The target is a copper chaperone from Acetobacteraceae, or possibly one domain of it. The site is largely helical and rich in alanine, with exposed backbone and a few charged side chains around its edge.

Target sequence: MMRFTIENMNCGGCAKGVTATVKAADPSAEIEVQLDRKEITVSGGRTDSDALRGALQAAGWKAETAPA

The binder is an antibody Fv, numbered sequentially along each chain.

Starting design: VH: QVQLVQSGAEVKKPGSSVKVSCKASGYTSTYALVSWVRQAPGQGLEYLGIIFLATLNANYNEKFKGRVTITADKSTSTAYMELSSLRSEDTAVYYCARLEFSSSRTGIQREVWGQGTMVTVSS VL: DVVMTQSPLSLPVTLGQPASISCRSSQSDDDDYNKINFYWFQQRPGQSPRRLIYKGSNRDSGVPDRFSGSGSGTDFTLKISRVEAEDVGVYYCMQTPLFIQTFGQGTKLEIK

In silico complex, binder last:
């Protein structure tokens, strides 16, 4: 299970955008969004946290790996 | 430094298919994506699709859905774009572009373009 | 269905003078998201495109500081403070929401 903070995920539209970014990179991933904490958790995917952070950053999301 | 070398120019008949290759030299990380863009003579840039190298998952411009297939071979560091059912309006230079993610915390992302591949569709 | 509208489409500039290129996006007015997925590219004659500005205002590696990007919402601007002969080419704005790349029509910059 991977966890990220997304500093610029400010709204529901942003949450949909973040979800779509993760699914575009790894369709097998399952995502939960905590918009009030600007966090996502990602499970069930085929990539590591560095690859997903890179994909999120490539889409313009200010993503950092979060502690468990 | 990464360089992208694309396959050579092609002349095709309407209704056929073309497959353009894009080989990366120097660096072979899977922390990258490859996009494909084309440019008709005297025209602007048009997006075809993208592939994420870590998952080999591709996403396509809806305009080309069903006609474009983007793949990659990790062992040869080569991405491919295949366009089927060619028409004269598909005559263009086809470019690949590679965006590399940094695995480090600095997050500097480098973008490199191939030299382009001219595809001419004529009867 | 994003449309990127550049102006002007043709830009003759005297060597050493400033140049300015505008780009308007048809995307909805989400300031933060629009800027982070906004880019400028340069294509010199006979060459592949080259990224100049990423995430609205950040210069790519090796891009001279005479190039600057600004803007928010749906309106973005590329400025060249002093045009040099090597700046001749076509400039494209681009937005890439959810990795879908949409380019403007291009602005052809020429030295007069």
């Amino acid at each position: 299970m991977m966890r990220f903070t997304i500093e610029n995920m400010n709204c529901g539209g942003c949450a949909k955008g973040v979800t779509a970014t993760v699914k575009a990179a790894d369709p097998s991933a399952e995502i939960e969004v905590q918009l009030d904490r600007k966090e996502i958790t990602v499970s069930g995917g085929r990539t590591d946290s560095d690859a997903l952070r890179g994909a999120l950053q490539a889409a313009g999301w200010k993503a950092e790996t979060a502690p468990a | 430094q990464v360089q992208l070398v694309q396959s050579g120019a092609e002349v095709k008949k309407p209704g056929s298919s073309v497959k353009v290759s894009c080989k990366a030299s120097g660096y072979t990380s899977t922390y990258a994506l490859v996009s494909w863009v084309r440019q008709a003579p005297g025209q602007g840039l048009e997006y075809l699709g993208i592939i994420f190298l870590a998952t080999l998952n591709a996403n396509y411009n809806e305009k080309f859905k069903g006609r474009v297939t983007i793949t990659a071979d990790k062992s040869t560091s080569t991405a491919y774009m295949e366009l089927s059912s060619l028409r004269s309006e598909d005559t263009a230079v086809y470019y690949c572009a590679r965006l590399e993610f940094s695995s480090s915390r600095t997050g500097i992302q480098r973008e490199v373009w191939g030299q382009g591949t001219m595809v001419t569709v004529s009867s | 269905d994003v449309v990127m509208t550049q102006s002007p489409l043709s830009l003759p500039v005297t060597l050493g003078q400033p140049a300015s290129i505008s780009c308007r996006s048809s995307q909805s007015d989400d300031d933060d998201y629009n800027k982070i997925n906004f880019y400028w590219f340069q294509q010199r004659p006979g060459q592949s495109p080259r990224r100049l500005i990423y995430k609205g205002s950040n210069r790519d590696s090796g891009v001279p500081d005479r190039f600057s990007g600004s803007g928010s919402g749906t309106d973005f601007t590329l400025k060249i403070s002093r045009v040099e002969a090597e700046d001749v080419g076509v400039y494209y704005c681009m937005q890439t929401p959810l990795f879908i790349q949409t380019f403007g029509q291009g602005t052809k910059l020429e030295i007069k």

At the outset, heavy-chain F52 and F101 and light-chain F99 cover the target helices around A24, A55 and A58. Each mutant is made from the running best and compared with it. All structures and binding effects here are computed, and none is measured.

## Mutant 1

What does light-chain D32->S do in CDR-L1?

Prediction: Affinity is expected to stay about the same. The aspartate has no steady target contact, and the smaller, uncharged serine only grazes target C11 and C14. Elsewhere, heavy-chain Q109 gains a hydrogen bond to the backbone of target Q57, while light-chain L98 leaves target G17. The starting design remains the running best.

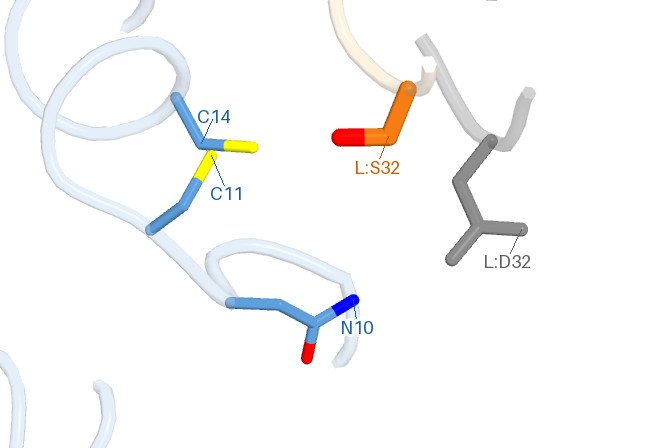
Light-chain D32->S, with the old side chain in gray, the new in orange, and target N10, C11 and C14 in blue. Dashes in these pictures mark polar contacts in a single prediction; the description keeps to bonds found in a majority of the models.

## Mutant 2

Does lengthening a nearby acid, light-chain D30->E, matter?

Prediction: The mutant is predicted to bind about as tightly. A glancing contact with target C14 gives way to an equally faint one with C11, so neither acid appears to contribute much. D30 stays.

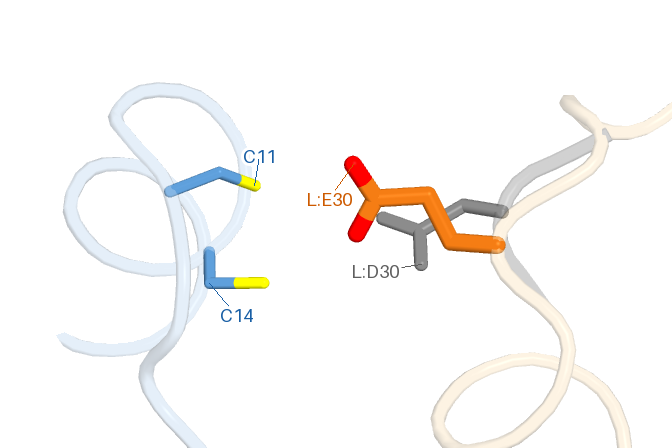
Light-chain D30->E beside target C11 and C14.

## Mutant 3

How does heavy-chain S103->D fare in CDR-H3?

Prediction: Predicted affinity is essentially unchanged. The serine hydrogen-bonds through its backbone to target R53. An aspartate could in principle pair with that arginine, but this one only brushes it and forms no salt bridge. The change is not kept.

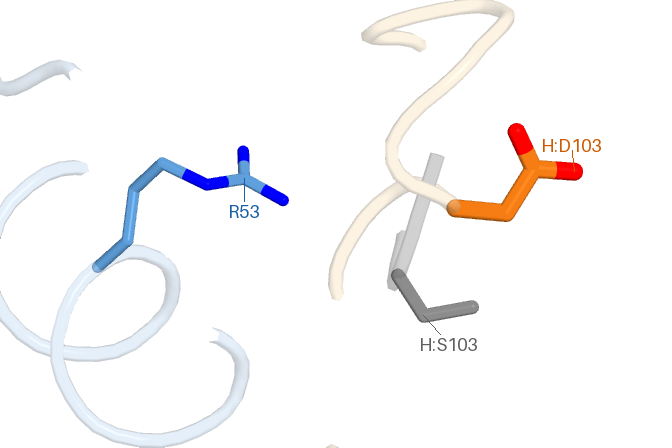
Heavy-chain S103->D beside target R53.

## Mutant 4

What follows when heavy-chain A54->Y puts an aromatic ring in CDR-H2?

Prediction: Little effect on affinity is expected. The alanine scarcely reaches target T47 and A51, whereas the tyrosine lies against R46, T47, D48 and A51 and hydrogen-bonds to D48. The cost of stripping water from this polar edge may offset the added contact. A54 stays.

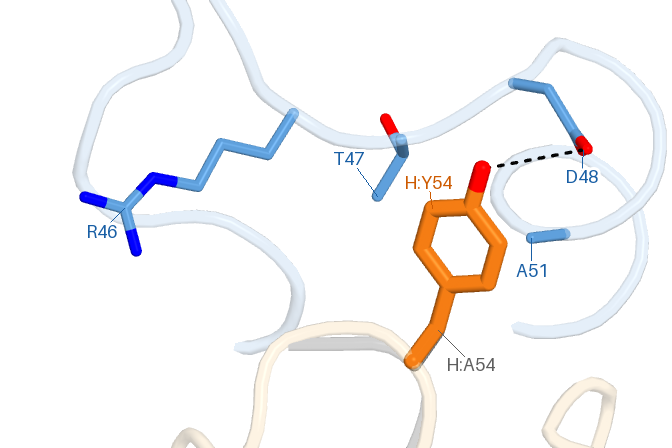
Heavy-chain A54->Y with target R46, T47, D48 and A51.

## Mutant 5

And a tyrosine in CDR-H3, heavy-chain S102->Y?

Prediction: Binding is predicted to be much as before. Both side chains only skim target R53. Heavy-chain Q109 settles against target Q57 and A58, but heavy-chain N59 loses its packing with target A24, and heavy-chain S103 its backbone hydrogen bond to target R53. These shifts may cancel, and the running best stands.

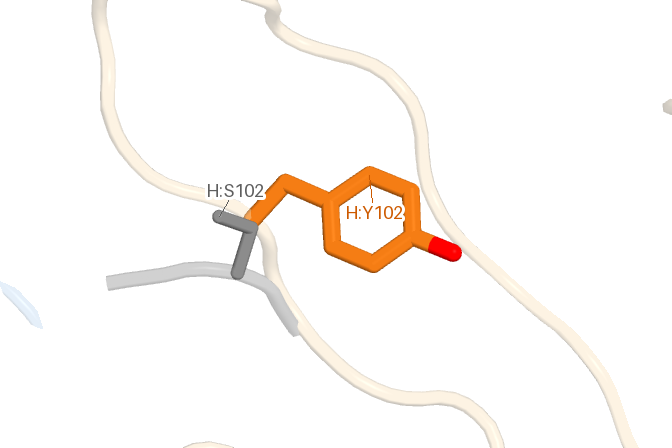
Heavy-chain S102->Y, with no target residue close enough to draw.

## Mutant 6

What is the effect of heavy-chain T55->E in CDR-H2?

Prediction: The change is expected to reduce affinity. The threonine hydrogen-bonds to the backbone of target A25 and nestles against A25, D26 and T47. The glutamate cannot be placed with confidence, so its contacts are unknown. A longer, charged side chain with no hydroxyl plausibly fits poorly beside the acidic target D26. T55 is retained.

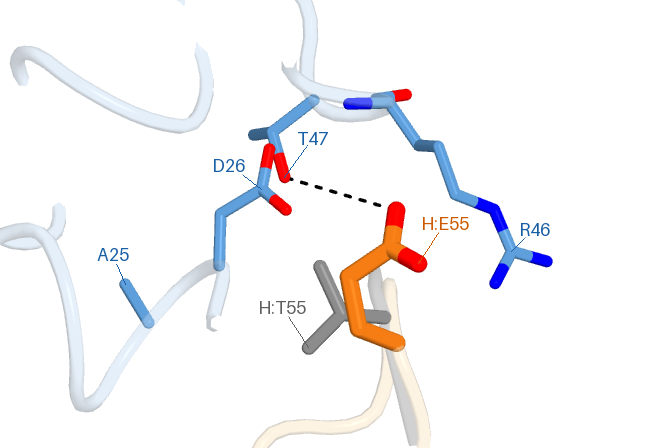
Heavy-chain T55->E with target A25, D26, R46 and T47.

## Mutant 7

What does reversing a charge with light-chain D30->K do?

Prediction: Predicted affinity hardly moves. The aspartate's faint contact with target C14 disappears, and the lysine finds no steady partner. Since aspartate, glutamate and lysine fare alike, charge seems unimportant here. D30 again stays.

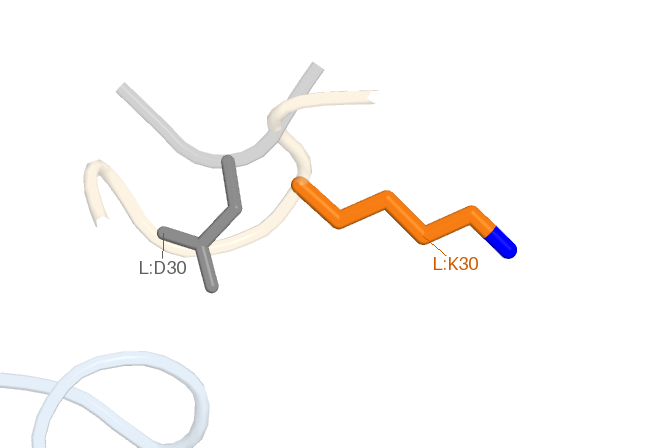
Light-chain D30->K, with the old binder laid onto the new pose and no target residue near enough to draw.

## Mutant 8

How does heavy-chain Y31->R play out in CDR-H1?

Prediction: This mutant is predicted to bind more tightly, and it becomes the running best. The tyrosine hydrogen-bonds to target D48 and rests on D50 and A51. The arginine keeps that packing and forms salt bridges with both aspartates. Heavy-chain F101 also reaches target A51, and heavy-chain Q109 gains a hydrogen bond to the backbone of target G54. The charges are complementary, but the benefit could also come from removing the ring and letting CDR-H3 settle.

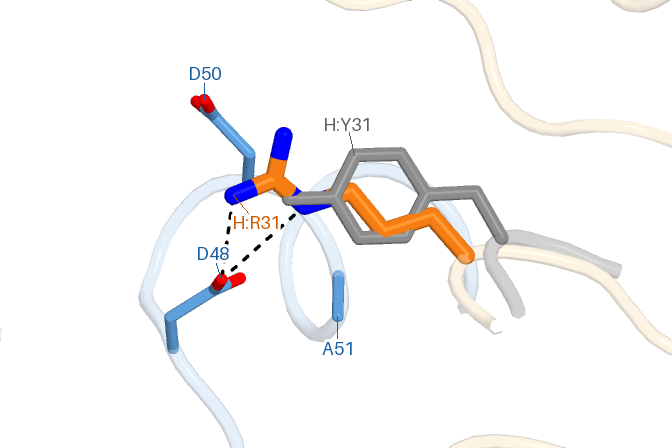
Heavy-chain Y31->R with target D48, D50 and A51.

## Mutant 9

What if heavy-chain R31->G removes that side chain altogether?

Prediction: Predicted affinity is higher still, and G31 is carried forward. The salt bridges and packing vanish, and the glycine makes no steady target contact. Light-chain Y33 loses a hydrogen bond to the backbone of target A59, and light-chain L98 parts from target G17. Heavy-chain Q109, however, now leans on target Q57 and hydrogen-bonds to the backbone of A58.

The local contacts do not explain this result. One reading that fits tyrosine, arginine and glycine is that a less obstructive residue here lets neighbouring loops sit better.

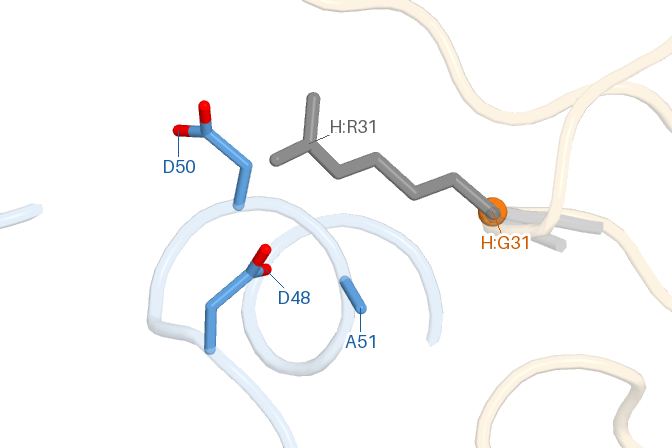
Heavy-chain R31->G with target D48, D50 and A51.

## Mutant 10

Does one extra methylene, light-chain D32->E, make a difference?

Prediction: The change is expected to reduce affinity greatly. The aspartate lightly touches target C11 and C14, while the glutamate grazes N8 instead. Heavy-chain Q109 loses both its hydrogen bond and its packing with target A58. Serine is tolerated here in the starting design, so length may be the problem, though such faint local contacts hardly account for the size of the loss. D32 stays.

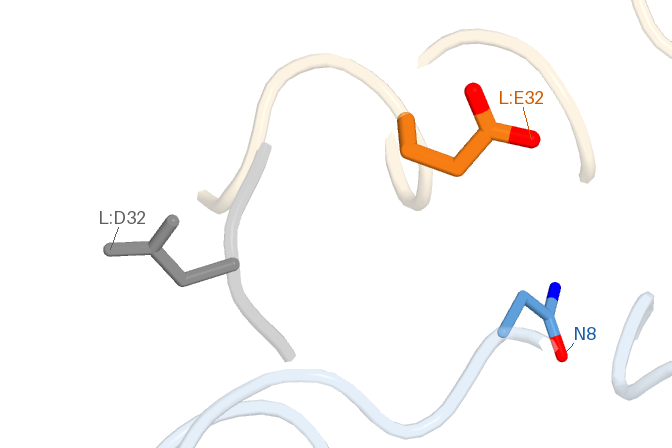
Light-chain D32->E near target N8, with the old binder laid onto the new pose.

## Mutant 11

What comes of heavy-chain N59->W in CDR-H2?

Prediction: The mutant is predicted to bind far more weakly. The asparagine hydrogen-bonds to the backbone of target A24, whereas the tryptophan merely rests against that residue. The pose shifts, and heavy-chain Q109 loses its bond to the backbone of target G54 and its packing with A58. The bulky ring probably displaces the binder as well as costing a polar contact. N59 is kept.

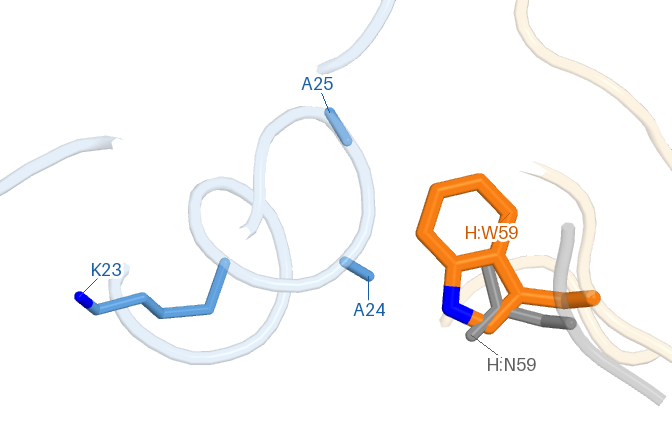
Heavy-chain N59->W with target K23, A24 and A25.

## Mutant 12

Does it matter if light-chain K35->R trades one positive side chain for another in CDR-L1?

Prediction: The change is expected to enhance affinity, and it joins the running best. The lysine only brushes target N8, A59, G60 and W61. The arginine hydrogen-bonds to the backbone of A59 and lies against G60 and W61. With charge unchanged, the likely advantage is its flat guanidinium group, which offers both hydrogen-bond donors and a broad packing face.

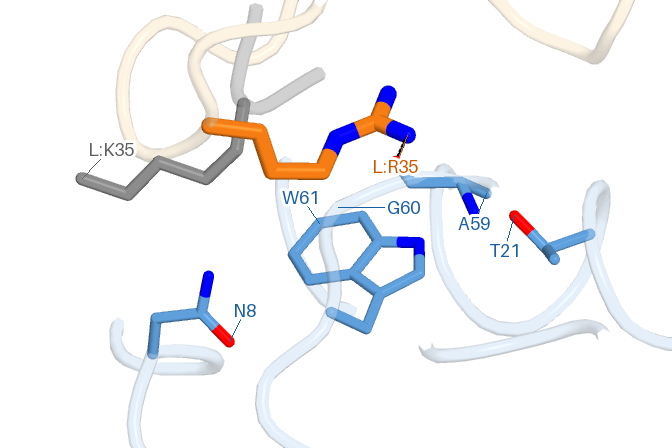
Light-chain K35->R with target N8, T21, A59, G60 and W61.

## Mutant 13

How does heavy-chain F52->M, a swap between hydrophobic residues in CDR-H2, fare?

Prediction: Predicted affinity is much lower. The phenylalanine spans target A24, A25 and A55, but the methionine misses A55 and the pose moves. Heavy-chain F101 lifts off target A51 and A55, and heavy-chain T55 loses its backbone hydrogen bond to target R46. New contacts, including a salt bridge from light-chain D29 to target K16, do not compensate. The rigid ring seems to brace the binder across both helices, and F52 stays.

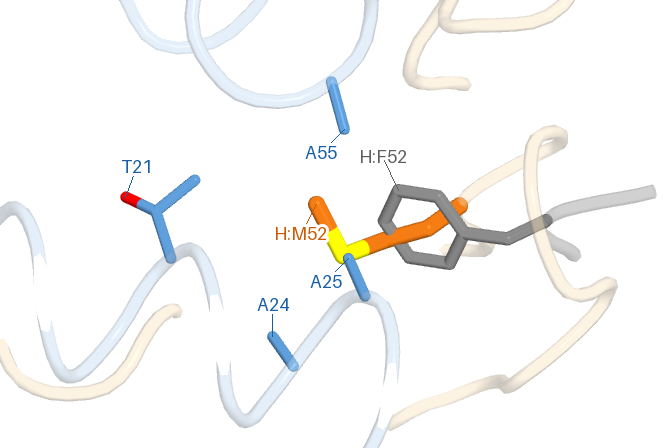
Heavy-chain F52->M with target T21, A24, A25 and A55.

## Mutant 14

What happens with an aromatic side chain at light-chain position 35, R35->Y?

Prediction: Much weaker binding is predicted. The tyrosine holds no steady target contact, giving up the arginine's hydrogen bond to target A59 and its packing with G60 and W61. The binder shifts, separating heavy-chain F101 from target A51 and A55 and breaking the bond between heavy-chain T55 and target R46. A stiff ring probably cannot follow the path taken by arginine or, more loosely, lysine. R35 remains.

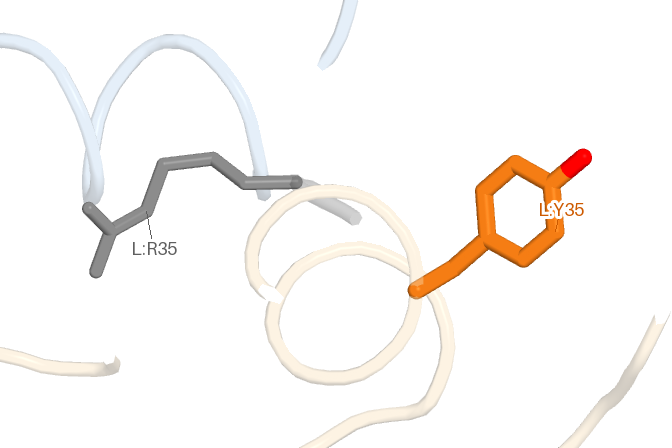
Light-chain R35->Y, with the old binder laid onto the new pose and no target residue within drawing range.

## Mutant 15

What does light-chain Q101->W do in CDR-L3?

Prediction: A large drop in affinity is expected. Neither residue contacts the target steadily, yet the backbones of heavy-chain S103 and R105 lose their hydrogen bonds to target R53 and Q57, and heavy-chain Q109 no longer rests on target A58. The effect appears indirect, perhaps because the tryptophan crowds CDR-H3. Q101 stays.

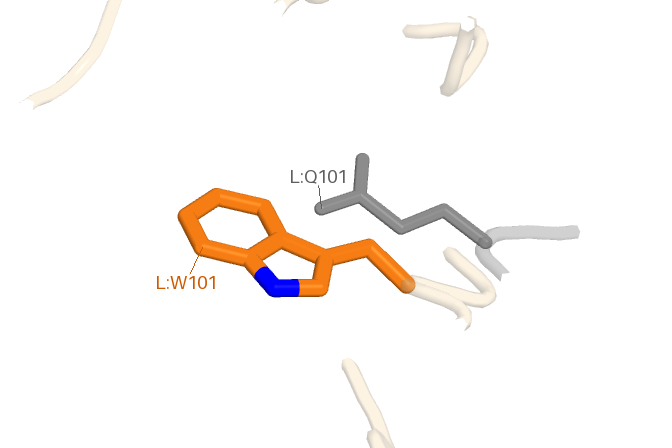
Light-chain Q101->W, with no target residue close enough to show.

## What this target wants

The overall best is mutant 12, which differs from the start by heavy-chain Y31->G + light-chain K35->R. It is predicted to bind far more tightly than the starting design, and its interface is modelled with confidence.

Final design: VH: QVQLVQSGAEVKKPGSSVKVSCKASGYTSTGALVSWVRQAPGQGLEYLGIIFLATLNANYNEKFKGRVTITADKSTSTAYMELSSLRSEDTAVYYCARLEFSSSRTGIQREVWGQGTMVTVSS VL: DVVMTQSPLSLPVTLGQPASISCRSSQSDDDDYNRINFYWFQQRPGQSPRRLIYKGSNRDSGVPDRFSGSGSGTDFTLKISRVEAEDVGVYYCMQTPLFIQTFGQGTKLEIK

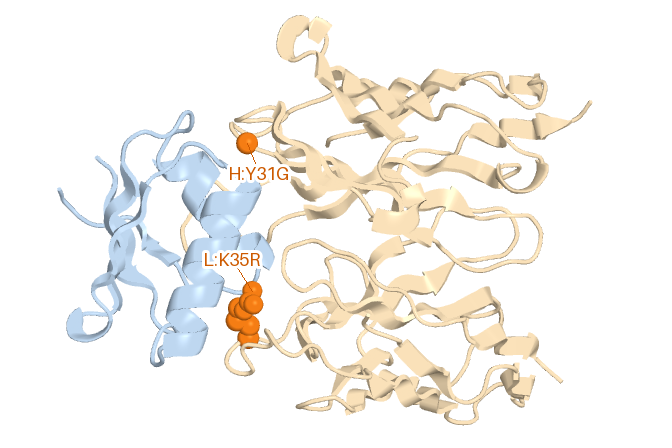
The final complex, with the target in pale blue, the binder in pale orange and the side chains that differ from the start as orange spheres.

The predictions favor aromatic rings over the target's alanine-rich helices. Heavy-chain F52 covers target A24, A25 and A55, heavy-chain F101 covers A51, G54 and A55, and light-chain F99 covers T21, A24, A58 and A59. Only F52 is varied, and methionine is a poor substitute.

Around that core, they favor side chains that hydrogen-bond to the target's backbone: compact heavy-chain T55, N57 and N59 at target A24 and A25, heavy-chain Q109 at target G54 and A58, and light-chain R35 at target A59. The backbone of heavy-chain S102 to S104 engages target R53, while heavy-chain R105 pairs with target E64.

At the edge, extra contact need not raise predicted affinity, and glycine is preferred at heavy-chain 31 even over a salt-bridging arginine. The predictions argue against glutamate at heavy-chain 55 or light-chain 32, and against large rings at heavy-chain 59 or light-chain 35 and 101.